Nanobody variants against a carrier domain-containing protein

The target is a carrier domain-containing protein with the sequence: MPFQPEEVRETVLGIIQQLAPEPERFDSAKDLNLVNDLGFHSLALLELAFAIEDDFDLPPIDEETGRGIQTTEQVLEYVLGQLAEQDELVSP

The starting nanobody, numbered sequentially along its chain, is: QLQLVESGGGLVQAGGSMRLSCAASRNDDVFSVGWHRQAPGKQRELVAKIWMVRIEYADSVKGRFTISRDNTKNTVYLQMNSLKVEDTAVYYCAAYDFGTNEDYWGQGTQVTVSS

All structures and binding outcomes described here are computed predictions, and none has been measured.

1. The first design carries Asp29Asn in the binder's CDR1, where the aspartate lies against target His41 and hydrogen-bonds to it and to the backbone of target Ser42. Predicted affinity is essentially unchanged, and the starting sequence remains the baseline. Asparagine makes only a backbone hydrogen bond to Ser42, which suggests that the aspartate's link to His41 contributes little.

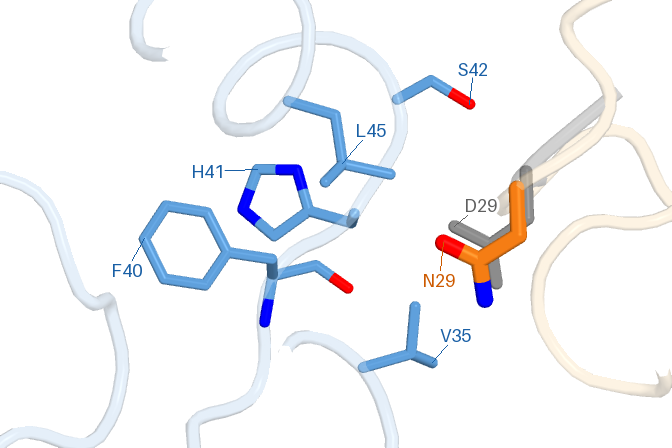
Asp29Asn near target His41 and Ser42, with the old side chain in gray, the new one in orange and target residues in blue. Dashes in these pictures mark polar contacts in a single prediction; the text goes by what most predictions agree on, which may be fewer bonds.

2. Asn101Gln lengthens a CDR3 side chain that rests against target Gln70. The design ranks level with the baseline and is not kept. Glutamine adds a hydrogen bond to Gln70, but such a bond may do little more than replace one made with water.

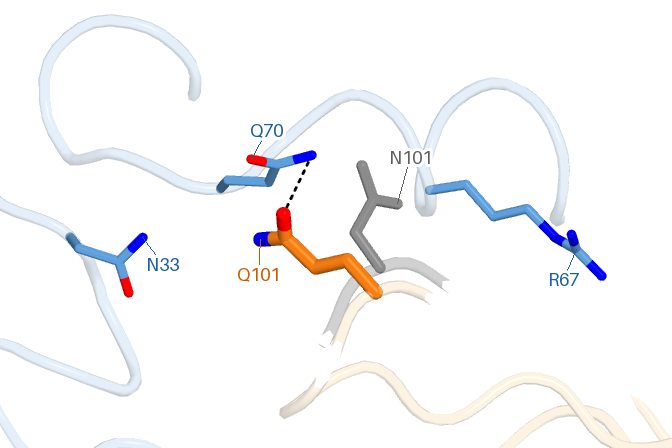
Asn101Gln with target Asn33, Arg67 and Gln70.

3. Tyr96Trp replaces a CDR3 tyrosine that packs against Arg67, in a target helix, and hydrogen-bonds to target Gln70. Predicted affinity increases, and the mutation enters the baseline. Tryptophan keeps the Arg67 contact and gives up the hydrogen bond. An aromatic face against the arginine therefore seems to matter more than the tyrosine hydroxyl.

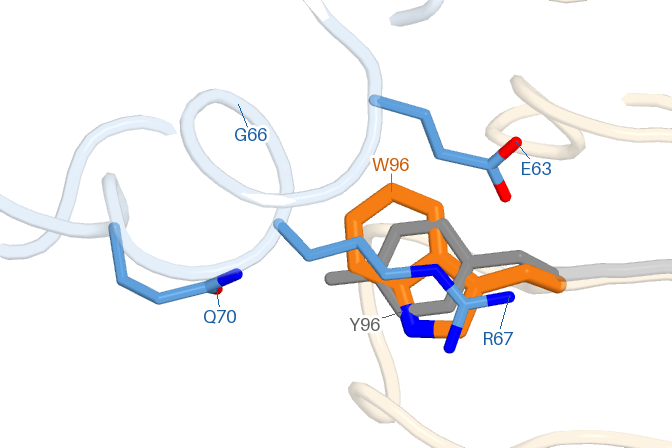
Tyr96Trp with target Glu63, Gly66, Arg67 and Gln70.

4. Phe31Leu alters a CDR1 residue lying on the target helix that bears Ser42, Leu45 and Leu46. This design ranks better and becomes the baseline. Leucine touches only Ser42 and Leu45, while binder Val53 gains contact with Leu46. Binder Asp28 forms a backbone-to-backbone hydrogen bond with Ser42 as Asp29 loses its own bond there. The smaller side chain may let the loop settle more favorably against the helix.

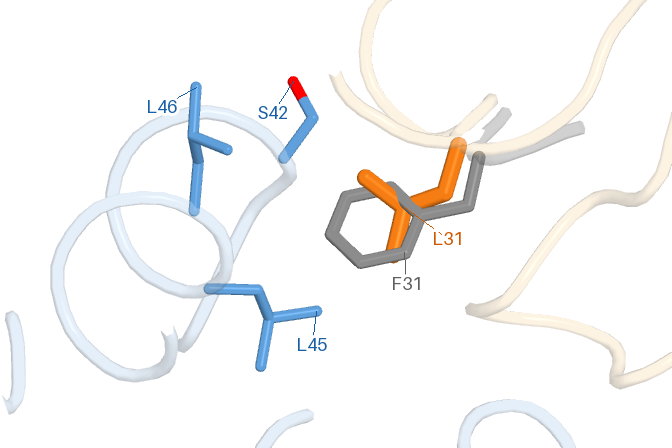
Phe31Leu beside target Ser42, Leu45 and Leu46.

5. Trp96Glu puts an acid in place of the ring that lies against target Arg67. Predicted binding is far weaker, and tryptophan stays. Although glutamate could in principle pair with arginine, no reliable bound arrangement emerges. Opposite charge is apparently no substitute for aromatic packing here.

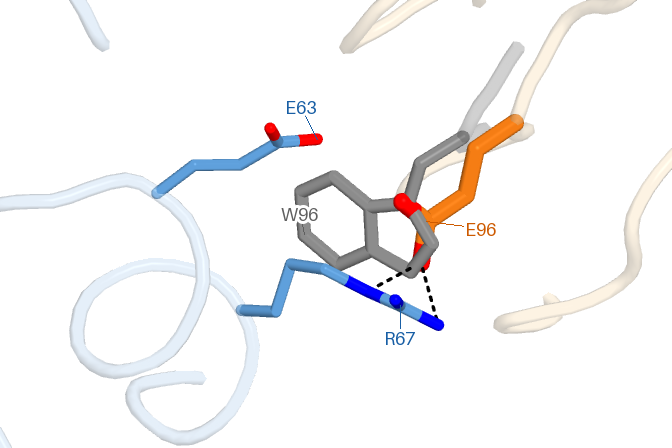
Trp96Glu with target Glu63 and Arg67.

6. In CDR2, Met52Val shortens a side chain that contacts target Leu46. The design is inferior by the score and is set aside. Valine only grazes Leu46. In the binder's CDR1, Asp29 gains contacts with target His41 and Ser42, but Leu31 loses its packing and Asp28 its backbone-to-backbone bond. A short, β-branched residue probably lacks the reach to seat the binder on this helix.

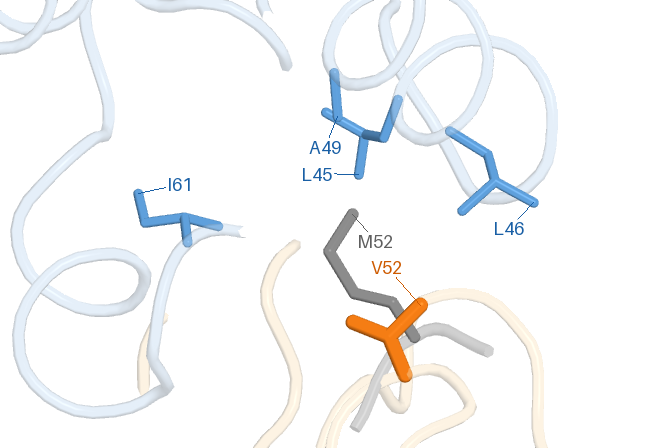
Met52Val among target Leu45, Leu46, Ala49 and Ile61.

7. Met52Trp places a large ring at the same contact with target Leu46. Predicted affinity falls steeply, so methionine is retained. Tryptophan reaches target Leu45, Leu46 and Ala49, yet binder Leu31 parts from Leu45, Val53 parts from Leu46, and Asp28 loses its backbone-to-backbone bond with target Ser42. The added bulk seems to win its own contacts by displacing those of its neighbors.

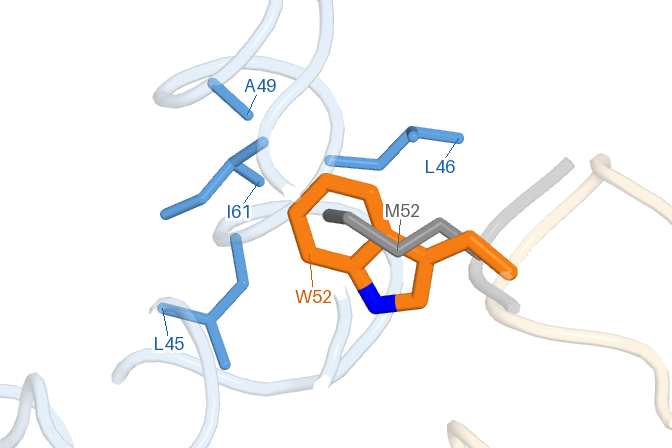
Met52Trp among target Leu45, Leu46, Ala49 and Ile61.

8. Val33Ile enlarges a CDR1 residue that has no consistent contact with the target. The ranking hardly moves, and the baseline stands. Isoleucine also stays off the target. Binder Asp29 regains its contacts with target His41 while Asp28 loses its backbone-to-backbone bond to target Ser42, possibly an even trade.

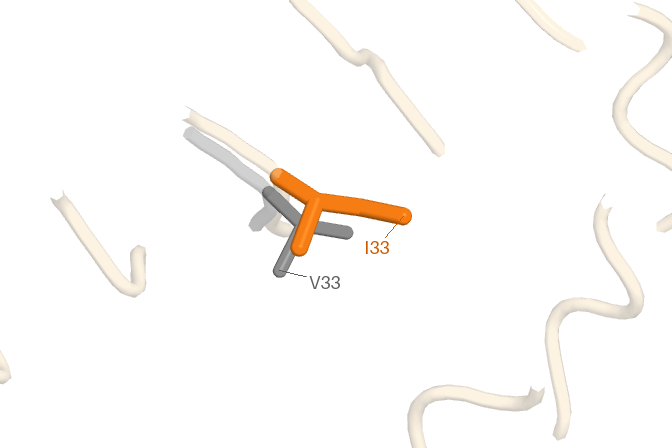
Val33Ile, with no target residue near enough to be drawn.

9. This design combines Val53Gln, at a CDR2 contact with target Leu46 and Phe50, and Trp96Pro, at the contact with target Arg67. It ranks far worse, and neither mutation is kept. The complex cannot be modelled with confidence. Proline removes the aromatic ring and constrains the backbone, while glutamine brings a polar group to a hydrophobic patch, but their effects cannot be separated.

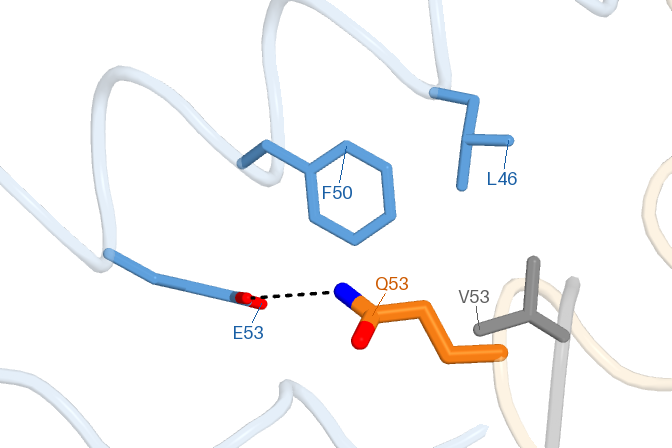
Val53Gln with target Leu46, Phe50 and Glu53.

10. Glu56Tyr exchanges an acid for an aromatic residue at a CDR2 position that does not steadily engage the target. Predicted binding is about as strong as before, leaving the baseline in place. Tyrosine finds no lasting partner either, presumably because the position lies outside the interface.

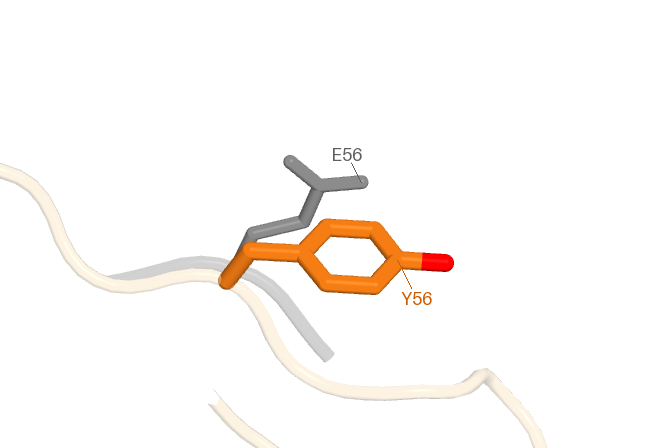
Glu56Tyr, with no target residue within drawing distance.

11. Arg54Ser and Trp96Phe together alter the binder residues that pack against target Pro60 and Arg67, respectively. The pair is comparable to the baseline by the score and is not adopted. Serine loses Pro60, whereas phenylalanine keeps Arg67. Binder Val30 gains a backbone hydrogen bond to target Ser42, and Met52 reaches target Ala49. Against this, binder Phe98 leaves target Val35, and Lys49 approaches the like-charged Arg67. Phenylalanine appears to be an adequate ring, although the two mutations could be offsetting each other.

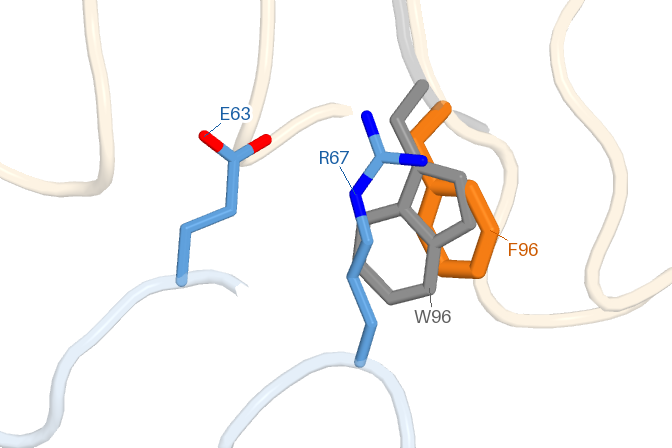
Trp96Phe with target Glu63 and Arg67.

12. Arg54Ser is next made alone, removing the long CDR2 side chain from Pro60 in a target loop. Predicted affinity holds steady, and the baseline keeps arginine. Serine makes no stable contact, so the Pro60 packing seems dispensable. This also suggests that Trp96Phe is close to neutral in the preceding design.

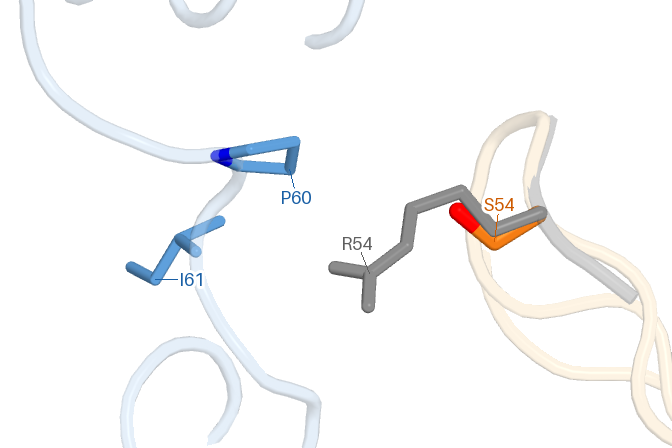
Arg54Ser beside target Pro60 and Ile61.

13. Asn101Asp introduces a charge at a residue that, in the current baseline, both touches and hydrogen-bonds to target Gln70. The design ranks about the same and is not carried forward. Aspartate preserves the hydrogen bond without the packing. Given the similar result for glutamine, the position appears tolerant of different polar side chains.

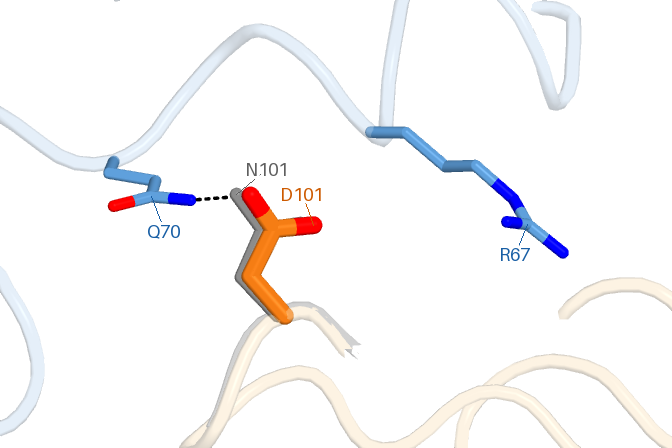
Asn101Asp near target Arg67 and Gln70.

14. Asp28Glu extends a CDR1 residue whose backbone hydrogen-bonds to target Ser42. There is no appreciable change in predicted affinity, and aspartate remains. Glutamate makes the same bonds, as is reasonable for an interaction that runs through the binder's main chain.

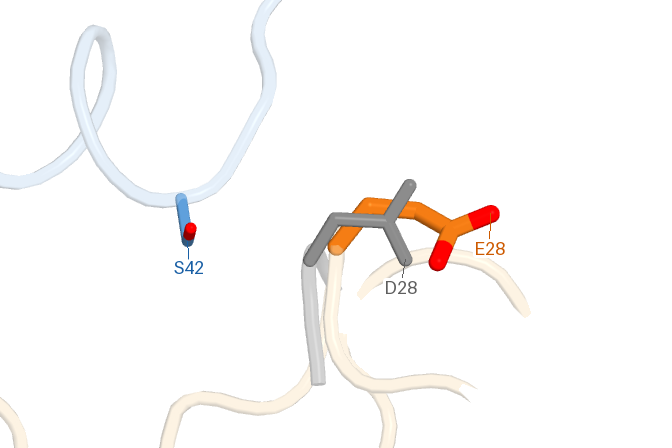
Asp28Glu next to target Ser42.

15. Val53Arg replaces the valine that lies on target Leu46 and Phe50, while Gly99Ala adds a methyl group where CDR3 brushes target Val35. The combination ranks alongside the baseline, which is unchanged. Arginine only skims Leu46, alanine remains marginal at Val35, and binder Leu31 picks up contact with Leu46. That contact may compensate for the lost valine packing, though neither mutation is tested alone.

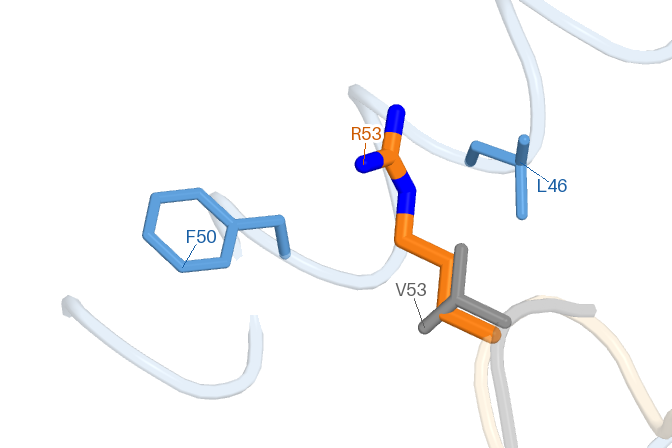
Val53Arg with target Leu46 and Phe50.

16. Trp51Ser substitutes a small polar residue for a CDR2 tryptophan that hydrogen-bonds to the backbone of target Ile61 and covers target Asp62, Glu63 and Gly66. Predicted affinity decreases sharply, and the mutation is discarded. No dependable placement of the binder is obtained. Because glycine has no side chain, Gly66 probably leaves room on the helix for a broad ring, a space that serine cannot fill.

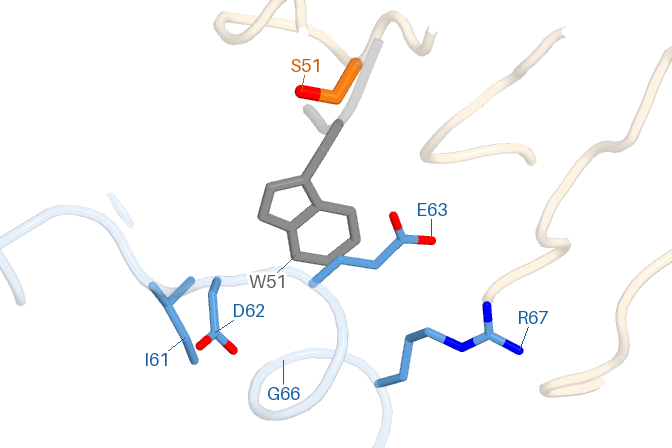
Trp51Ser laid onto the earlier design's pose, with target Ile61, Asp62, Glu63, Gly66 and Arg67.

17. Trp51His sets a smaller nitrogen-bearing ring against the same target stretch, from Ile61 to Gly66. The design is far inferior by the score, and the baseline is retained. Histidine hydrogen-bonds to the backbones of Ile61 and Glu63 and touches Asp62 and Glu63, but misses Gly66. Binder Trp96 now meets Glu63 and Gly66, and binder Asp103 comes near the like-charged Glu63. Hydrogen bonding alone seems unable to replace the full indole surface.

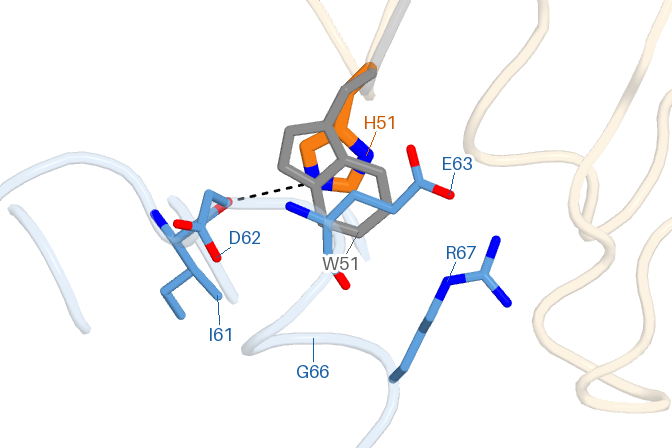
Trp51His with target Ile61, Asp62, Glu63, Gly66 and Arg67.

18. Asp29Leu and Met52Leu are introduced together. In the baseline, the aspartate has no persistent target contact and the methionine rests on target Leu46. Predicted affinity rises, and both mutations join the baseline. Leu29 packs against target Val35 and His41, the backbones of binder Leu29 and Val30 hydrogen-bond to target Ser42, and Leu52 maintains the Leu46 contact. The new hydrophobic packing in CDR1 is a plausible cause, but the gain can be assigned only to the pair.

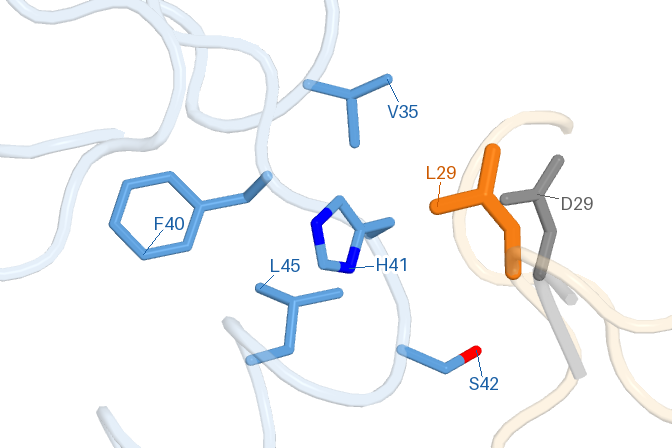
Asp29Leu with target Val35, Phe40, His41, Ser42 and Leu45.

19. Trp51Tyr puts a phenol ring in place of the indole that bonds to target Ile61 and spans Asp62, Glu63 and Gly66. Predicted binding is weaker, so tryptophan is kept. Tyrosine still touches Asp62 and Glu63, but lacks both the backbone hydrogen bond and the Gly66 contact, which likely explains the decline.

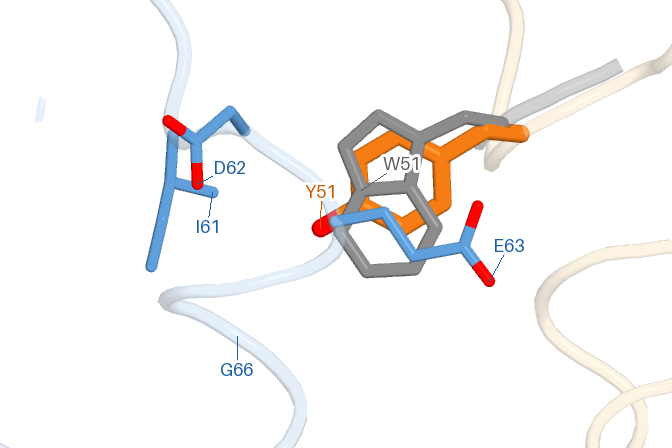
Trp51Tyr with target Ile61, Asp62, Glu63 and Gly66.

The best design overall is design 18, which carries Asp29Leu, Phe31Leu, Met52Leu and Tyr96Trp and ranks far better than the starting nanobody. Its sequence is: QLQLVESGGGLVQAGGSMRLSCAASRNDLVLSVGWHRQAPGKQRELVAKIWLVRIEYADSVKGRFTISRDNTKNTVYLQMNSLKVEDTAVYYCAAWDFGTNEDYWGQGTQVTVSS

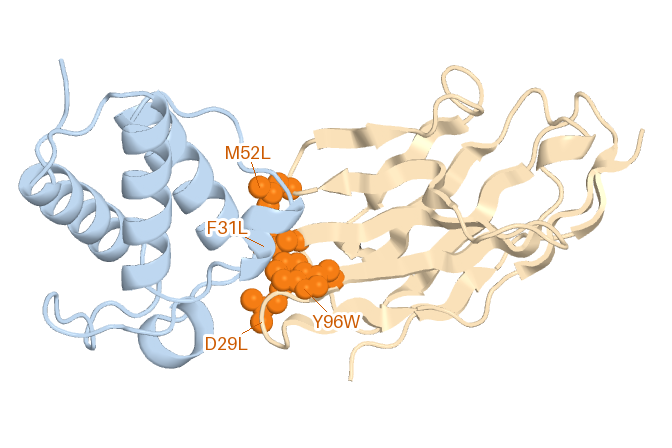
The whole final complex, with the target in pale blue, the binder in pale orange and the side chains that differ from the start as orange spheres.

Against this target, the predictions favor aromatic anchors at binder positions 51 and 96. Position 51 calls for tryptophan, the only residue tried that both bonds to the backbone of target Ile61 and covers Gly66. Position 96 calls for a ring against target Arg67: tryptophan ranks above tyrosine, and phenylalanine appears acceptable, although it is tested only alongside another mutation. Around these anchors, binder Lys49 and Asp103 form salt bridges with target Glu63 and Arg67, respectively, and binder Ser32 hydrogen-bonds to Glu63. Binder Phe98 lies on target Val35, Leu45, Ile69 and Gln70. These supporting residues are never varied, so their importance is inferred from the modelled structure alone.

Along the target surface formed by Val35, His41 and the helix bearing Leu45 and Leu46, the predictions favor medium-sized aliphatic side chains. Leucine is preferred at binder position 31 and, as a pair, at positions 29 and 52, with the CDR1 backbone hydrogen-bonding to target Ser42. Binder positions 28, 33, 54, 56 and 101 are largely indifferent to the substitutions tried. The changes to avoid are a smaller residue at 51, a non-aromatic one such as glutamate at 96, and a side chain at 52 that is as short as valine or as bulky as tryptophan.